# Side chain by side chain: a minibinder for a UBP-type domain

The target was a UBP-type domain-containing protein, or possibly one domain of it.

Target sequence: MRECPHAAELPRPEPTPLSETCPECAADGTHPVQLRLCLLCGHVGCCDSSAGQHATKHFKDTGHPVMRTFEPGEKWRWCFVDGSIV

Starting binder sequence: SSFPERIADNIMENVLEQRGSYSLQVFLLKVLEKGIKETLRPDEREIFLEAKKRVKKERSYKRMERIFKEAVIKSVENGGTGADYHGEILRVAQ

This is the structural model for those sequences.
Amino acid sequence: MRECPHAAELPRPEPTPLSETCPECAADGTHPVQLRLCLLCGHVGCCDSSAGQHATKHFKDTGHPVMRTFEPGEKWRWCFVDGSIV
Amino acid sequence: SSFPERIADNIMENVLEQRGSYSLQVFLLKVLEKGIKETLRPDEREIFLEAKKRVKKERSYKRMERIFKEAVIKSVENGGTGADYHGEILRVAQ
Repeated sequence: MRECPHAAELPRPEPTPLSETCPECAADGTHPVQLRLCLLCGHVGCCDSSAGQHATKHFKDTGHPVMRTFEPGEKWRWCFVDGSIV
Repeated sequence: SSFPERIADNIMENVLEQRGSYSLQVFLLKVLEKGIKETLRPDEREIFLEAKKRVKKERSYKRMERIFKEAVIKSVENGGTGADYHGEILRVAQ
């Protein structure tokens, strides 16, 4: 696993999640399959298997490059720019 | 190589690292079955159903890898990033 410059520049401590679940899903009336946390700003969005794909939409809207899983018992971070776990 | 291809290569690397004592065929089928069951994307479900059928009949590990990578590429081209598959691989490996 190579060093990712986007992960290296994340705020510390990580942002407080802005919500407990995906607010865009609530607004759209769709179900989030799993949740992701933006490590730049704390946005909580649904995963790509969800109808809304709101975590990816958040990346496309903001350019915030790194998220992590927001599911209990899981630990991984994803860089949208690198297309890999970081 | 394209961005979807790089994603698929990274995901396959994770498969190979995480499968442990499972055969590649069994591990790939478990990952595909989980994705089929959980996705709310009809296009992704169809892609993975076809991949599952092909992996199930395949005897060559190199061909199984190619089939799985092609499915990932198609799903990413349709509007994903591949992040979900890394999570699924880790959960299947548990």

All structures and outcomes here were computed, so each verdict reflects a prediction about the interface and not a laboratory measurement.

## Helices 5 and 1

The first mutant, p.Gly87Leu, replaced a glycine in binder helix 5 that only grazed the target's Trp76. It ranked far worse than the starting design, which remained the baseline, the best design so far. No reliable bound arrangement emerged. Glycine lets a helix lie very close to its partner, and there was probably too little room for leucine.

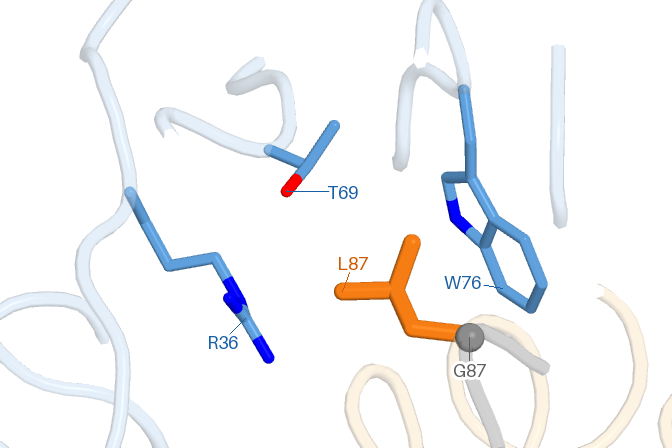
The p.Gly87Leu site, with the old residue in gray, the new side chain in orange and target residues Arg36, Thr69 and Trp76 in blue. The close-ups each come from a single predicted structure, whose polar contacts are dashed; the text goes by what most predictions agree on, which may be fewer bonds.

In helix 1, p.Phe3Tyr added a hydroxyl to a ring that rested against target residues Val81, Asp82 and Gly83. The substitution was predicted to be harmless but no improvement, and was not kept. Tyrosine still touched Gly83 and exchanged the other contacts for a hydrogen bond to the target's Phe80 backbone, apparently an even trade.

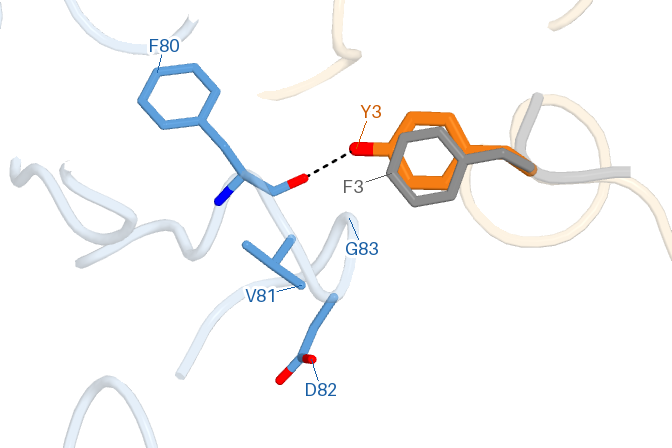
The p.Phe3Tyr substitution beside target residues Phe80, Val81, Asp82 and Gly83.

Back in helix 5, p.Ala83Val enlarged an alanine nestled against the target's Trp76 and Trp78. This mutant was predicted to bind more weakly. Valine touched both tryptophans and also reached target Met67, so the contacts alone did not explain the loss. Its branched side chain may have fitted awkwardly, and it generally suits a helix less well than alanine.

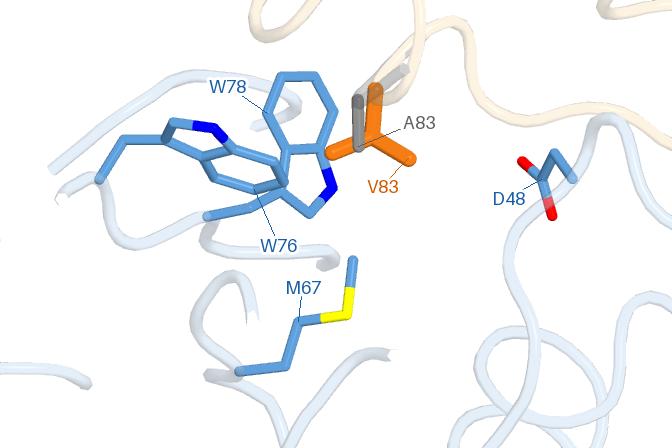
The p.Ala83Val substitution with target residues Asp48, Met67, Trp76 and Trp78.

## Around the start of helix 5

The binder's Gly82, in the loop leading into helix 5, made only glancing contact with target Asp48 and Trp78. With p.Gly82Leu, the design ranked far worse and could not be placed on the target with confidence. Glycine can adopt backbone angles that other residues resist, and the loop may have needed that freedom.

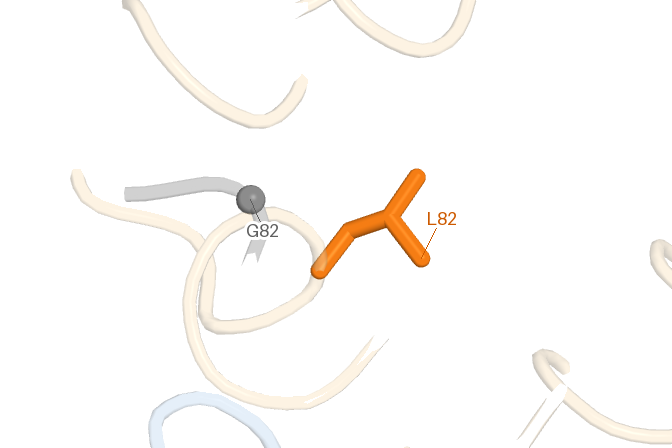
The p.Gly82Leu mutant laid onto the baseline's pose, with no target residue near enough to draw.

Next, p.Asp84Ala removed a carboxylate from helix 5. The aspartate had formed a salt bridge with target Arg36, lain against Cys47 and Asp48, and hydrogen-bonded to the Ser49 side chain and the backbone of Asp48 and Ser49. Its removal was predicted to be harmful, and the complex became uncertain. Losing that polar network probably outweighed any relief from having two negative charges close together, its own and that of target Asp48.

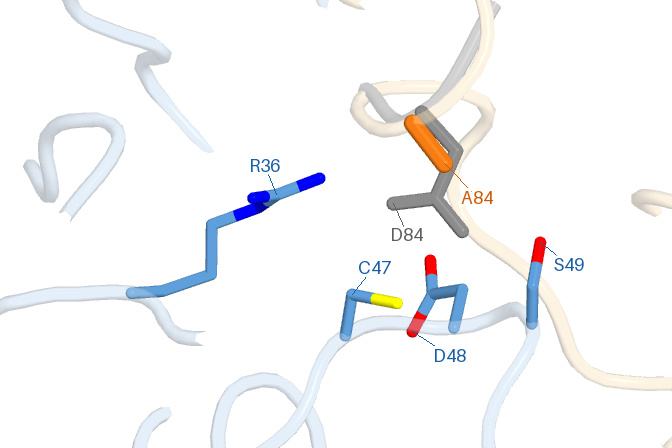
The p.Asp84Ala substitution facing target residues Arg36, Cys47, Asp48 and Ser49.

At the same position, p.Asp84Arg reversed the charge that had paired with the target's Arg36. Predicted binding was far weaker, with no dependable pose. A long, positive side chain would likely repel Arg36 and overfill a site suited to a short hydrogen-bond acceptor.

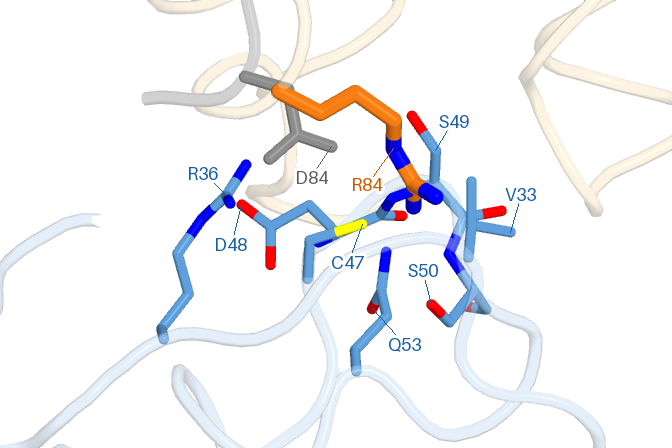
The p.Asp84Arg mutant laid onto the baseline's pose, among target residues including Arg36, Asp48 and Ser49.

With p.Gly87Trp, the largest side chain replaced the helix 5 glycine that skimmed target Trp76. The mutant ranked worse, and its position on the target was unresolved. Aromatic rings can stack when they have space, which seemed lacking here. The penalty was smaller than leucine's, however, so size alone did not set the cost.

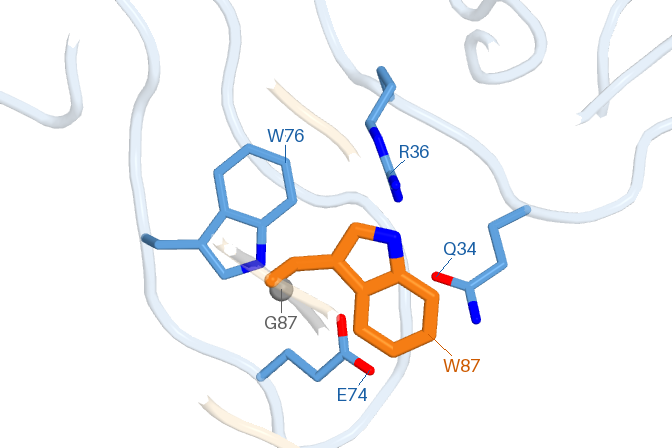
The p.Gly87Trp substitution near target residues Gln34, Arg36, Glu74 and Trp76.

The double mutant p.Leu40Lys + p.Asp84Asn changed two residues that met the target's Ser49. Leu40, in a binder loop, shared a backbone hydrogen bond with it and leaned on target His31 and Val33, while Asp84 supplied the salt bridge to target Arg36. The pair ranked about level with the baseline and was not carried forward.

Lys40 retained the backbone bond and the Val33 contact, and touched target Ser50 and Ala51 in place of His31. Asn84 hydrogen-bonded to target Arg36 and Ser49 and stayed against Cys47. This suggested that shape and hydrogen bonding mattered more than charge at binder position 84, although one substitution could have masked the other's effect.

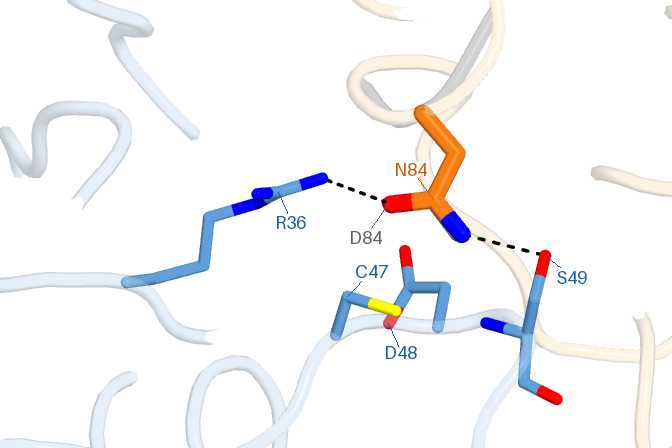
The p.Asp84Asn substitution of the double mutant, with target residues Arg36, Cys47, Asp48 and Ser49.

## Opposite the target's tryptophans

Farther along helix 5, p.Leu90Arg put a charged residue where leucine had lain against target Trp76. Binding was predicted to weaken. Arginine still touched that ring, so no lost contact accounted for the result. A compact hydrophobic side chain may simply have covered it better, without the cost of drawing a charge partly out of water.

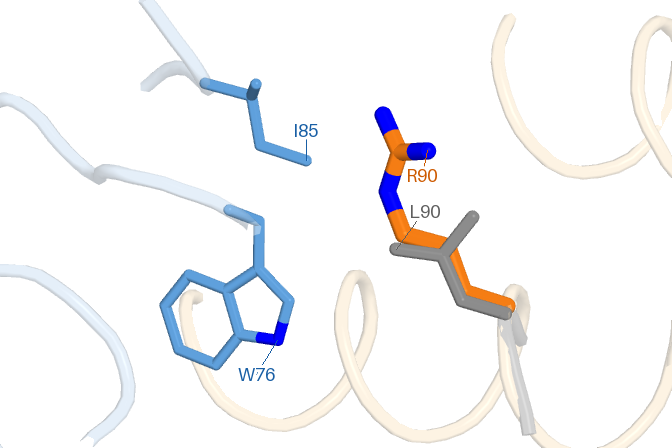
The p.Leu90Arg substitution beside target residues Trp76 and Ile85.

The substitution p.Gly87Val placed a small branched side chain at the glycine bordering target Trp76. It ranked worse. Valine did settle against Trp76, and binder Glu38 and Arg41 gained contacts with target Gln34 and Gln53, respectively. But binder Ala83 lost its packing against Trp76, as did Phe3 against target Asp82 and Arg91 against target Glu74. Even this much bulk seemed to shift the binder in its seat.

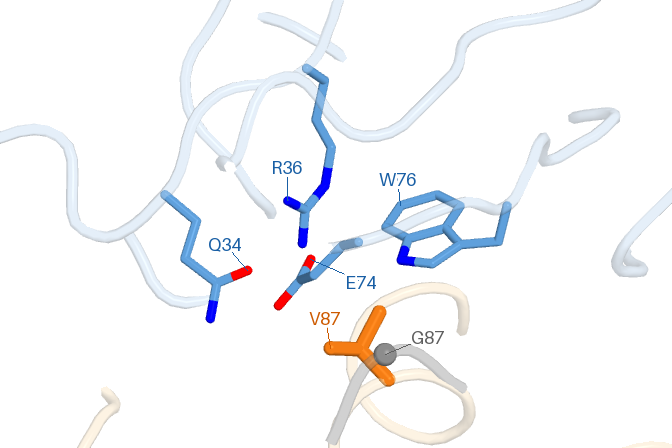
The p.Gly87Val substitution with target residues Gln34, Arg36, Glu74 and Trp76.

In p.Ala83Leu, a longer side chain replaced the alanine that met target Trp76 and Trp78. The change was predicted to be harmful and left no trustworthy model of the complex. Leucine is comfortable in helices, so crowding offered a better common explanation than helix preference for this result and valine's at the same position.

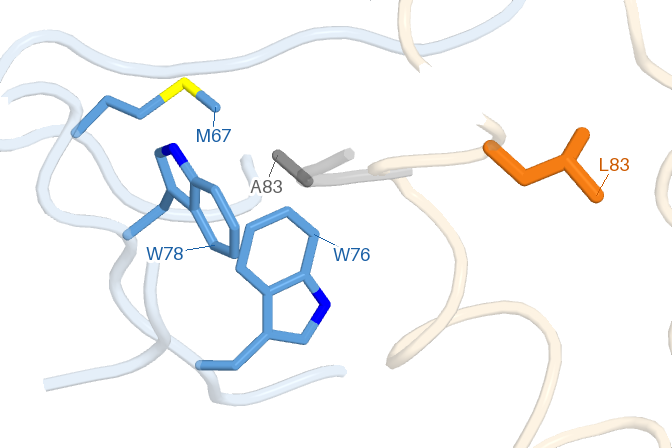
The p.Ala83Leu mutant laid onto the baseline's pose, beside target residues Met67, Trp76 and Trp78.

The mutant p.Gly82Phe brought an aromatic ring to the loop glycine that brushed target Asp48 and Trp78. It was predicted to bind far more weakly, and no convincing pose was found. As with leucine here, the likely trouble was a turn that could not accommodate a large side chain.

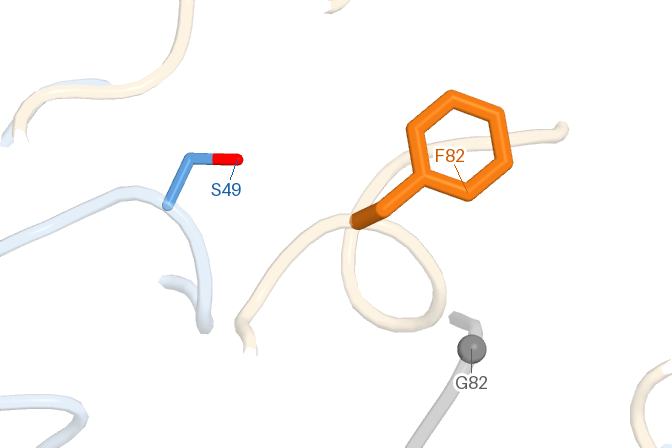
The p.Gly82Phe mutant laid onto the baseline's pose, near target Ser49.

Both neighbors of that glycine changed in p.Thr81Leu + p.Ala83Trp. The binder's Thr81 had hydrogen-bonded to target Asp48 through its backbone and hydroxyl and touched Thr56 and Phe80, while Ala83 sat against the target's tryptophans. The mutant ranked far worse, leaving the starting design as the baseline. Its contacts could not be assigned reliably. The missing hydroxyl, crowding at position 83 or both could have been responsible.

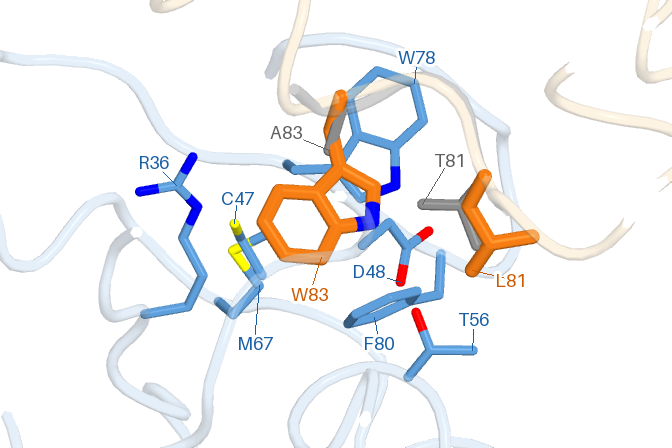
The p.Thr81Leu + p.Ala83Trp substitutions among target residues including Asp48, Thr56, Trp78 and Phe80.

## Helix 4, helix 1 and the loop before helix 5

In helix 4, p.Ser75His replaced a serine that had no consistent contact with the target. This mutant was predicted to bind more tightly and became the baseline. Histidine reached the target's Asp48, and binder Arg41 gained contacts with target Ser50 and Gln53 plus a hydrogen bond to the Ala51 backbone. Binder Glu44 lost its hydrogen bond to target Ser49, and the charge of binder Asp84 no longer sat as close to Asp48. The longer polar side chain probably bridged a gap that serine could not, though the nearby adjustments may also have contributed.

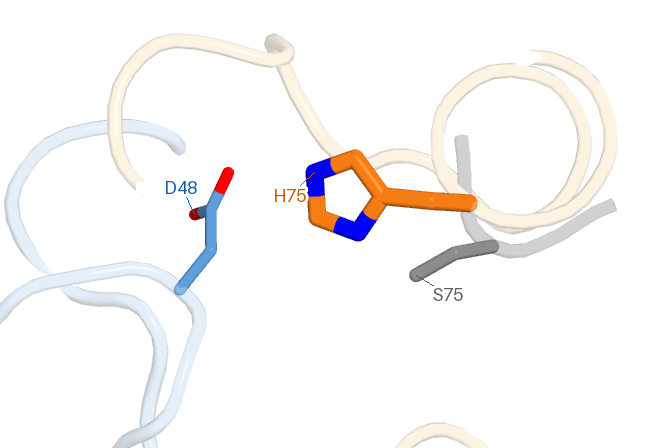
The p.Ser75His substitution next to target Asp48.

On that background, p.Phe3Leu + p.Ile7Val trimmed two helix 1 residues. Phe3 had rested on target Val81, Asp82 and Gly83, and Ile7 on Gly83. The pair ranked better and was adopted. Leu3 only skirted target Phe80, Val81 and Gly83, but Val7 kept Gly83 and, along with binder Ile11, gained contact with target Trp78. Elsewhere, binder Arg41 let go of target Ser49. Less bulk may have let the helix settle closer, though this mutant alone could not show which substitution helped.

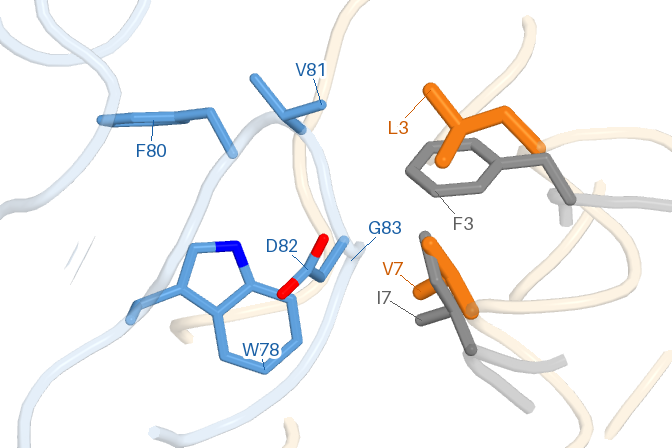
The p.Phe3Leu + p.Ile7Val substitutions with target residues Trp78, Phe80, Val81, Asp82 and Gly83.

Then p.Leu3Phe restored the ring in place of the leucine that lightly touched target Phe80, Val81 and Gly83. The reversal was predicted to be helpful and was kept. Phe3 lay against Gly83, where the absence of a side chain plausibly suited a flat ring, and binder Arg91 gained packing against target Glu74. This design differed from the p.Ser75His baseline only by p.Ile7Val, so the valine appeared to have driven the double mutant's gain.

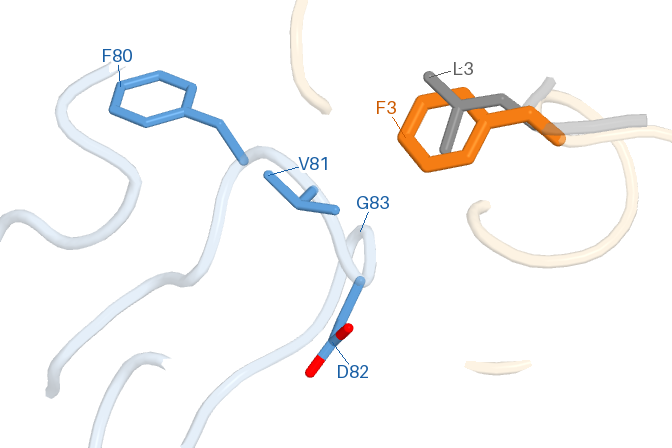
The p.Leu3Phe substitution beside target residues Phe80, Val81, Asp82 and Gly83.

In the loop before helix 5, p.Thr81Ser removed a methyl group from the threonine that hydrogen-bonded to target Asp48 and touched Thr56 and Phe80. Tighter binding was predicted, and the mutant became the baseline. Serine preserved the backbone and side-chain bonds to Asp48 and the Phe80 contact but no longer touched Thr56, and binder Arg91 lost its packing against target Glu74. These contacts did not explain the gain, though a slimmer residue may have let the loop sit more comfortably.

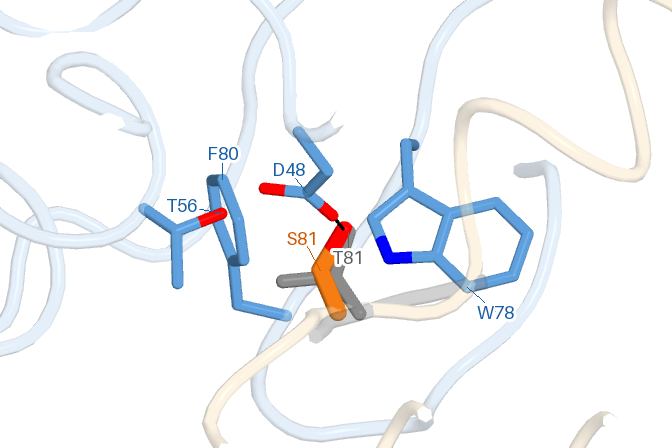
The p.Thr81Ser substitution with target residues Asp48, Thr56, Trp78 and Phe80.

## The whole interface

The best design carried p.Ile7Val + p.Ser75His + p.Thr81Ser. It ranked far better than the start, and its interface was predicted with confidence.

Final binder sequence: SSFPERVADNIMENVLEQRGSYSLQVFLLKVLEKGIKETLRPDEREIFLEAKKRVKKERSYKRMERIFKEAVIKHVENGGSGADYHGEILRVAQ

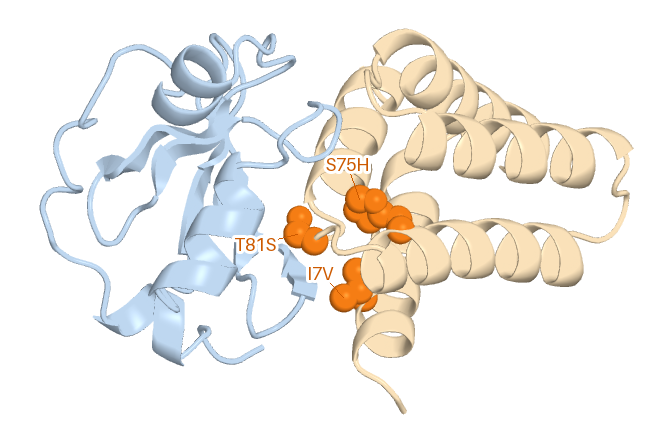
The final complex, with the target in pale blue, the binder in pale orange and the side chains that differ from the start as orange spheres.

On the target's polar patch, around Arg36, Asp48 and Ser49, the predictions favored compact hydrogen-bonding partners. These were serine at binder position 81, histidine reaching in from 75 and aspartate at 84, where asparagine was tolerated alongside p.Leu40Lys. Binder position 40 held target Ser49 through its backbone with either side chain tried.

Across the target's Trp76, Trp78 and Gly83, they favored closely fitted hydrophobic residues: an aromatic ring at binder position 3, valine at 7, alanine at 83 and leucine at 90. The binder's Ile11 and His86 also covered the tryptophans, though neither was varied.

The predictions disfavored replacing the binder's Gly82 or Gly87 with bulkier residues, enlarging Ala83, stripping or reversing the polar group at 84, and putting arginine at 90. Overall, they favored a binder that stayed small where helix 5 and its loop approached the target, and added reach only where there appeared to be a gap.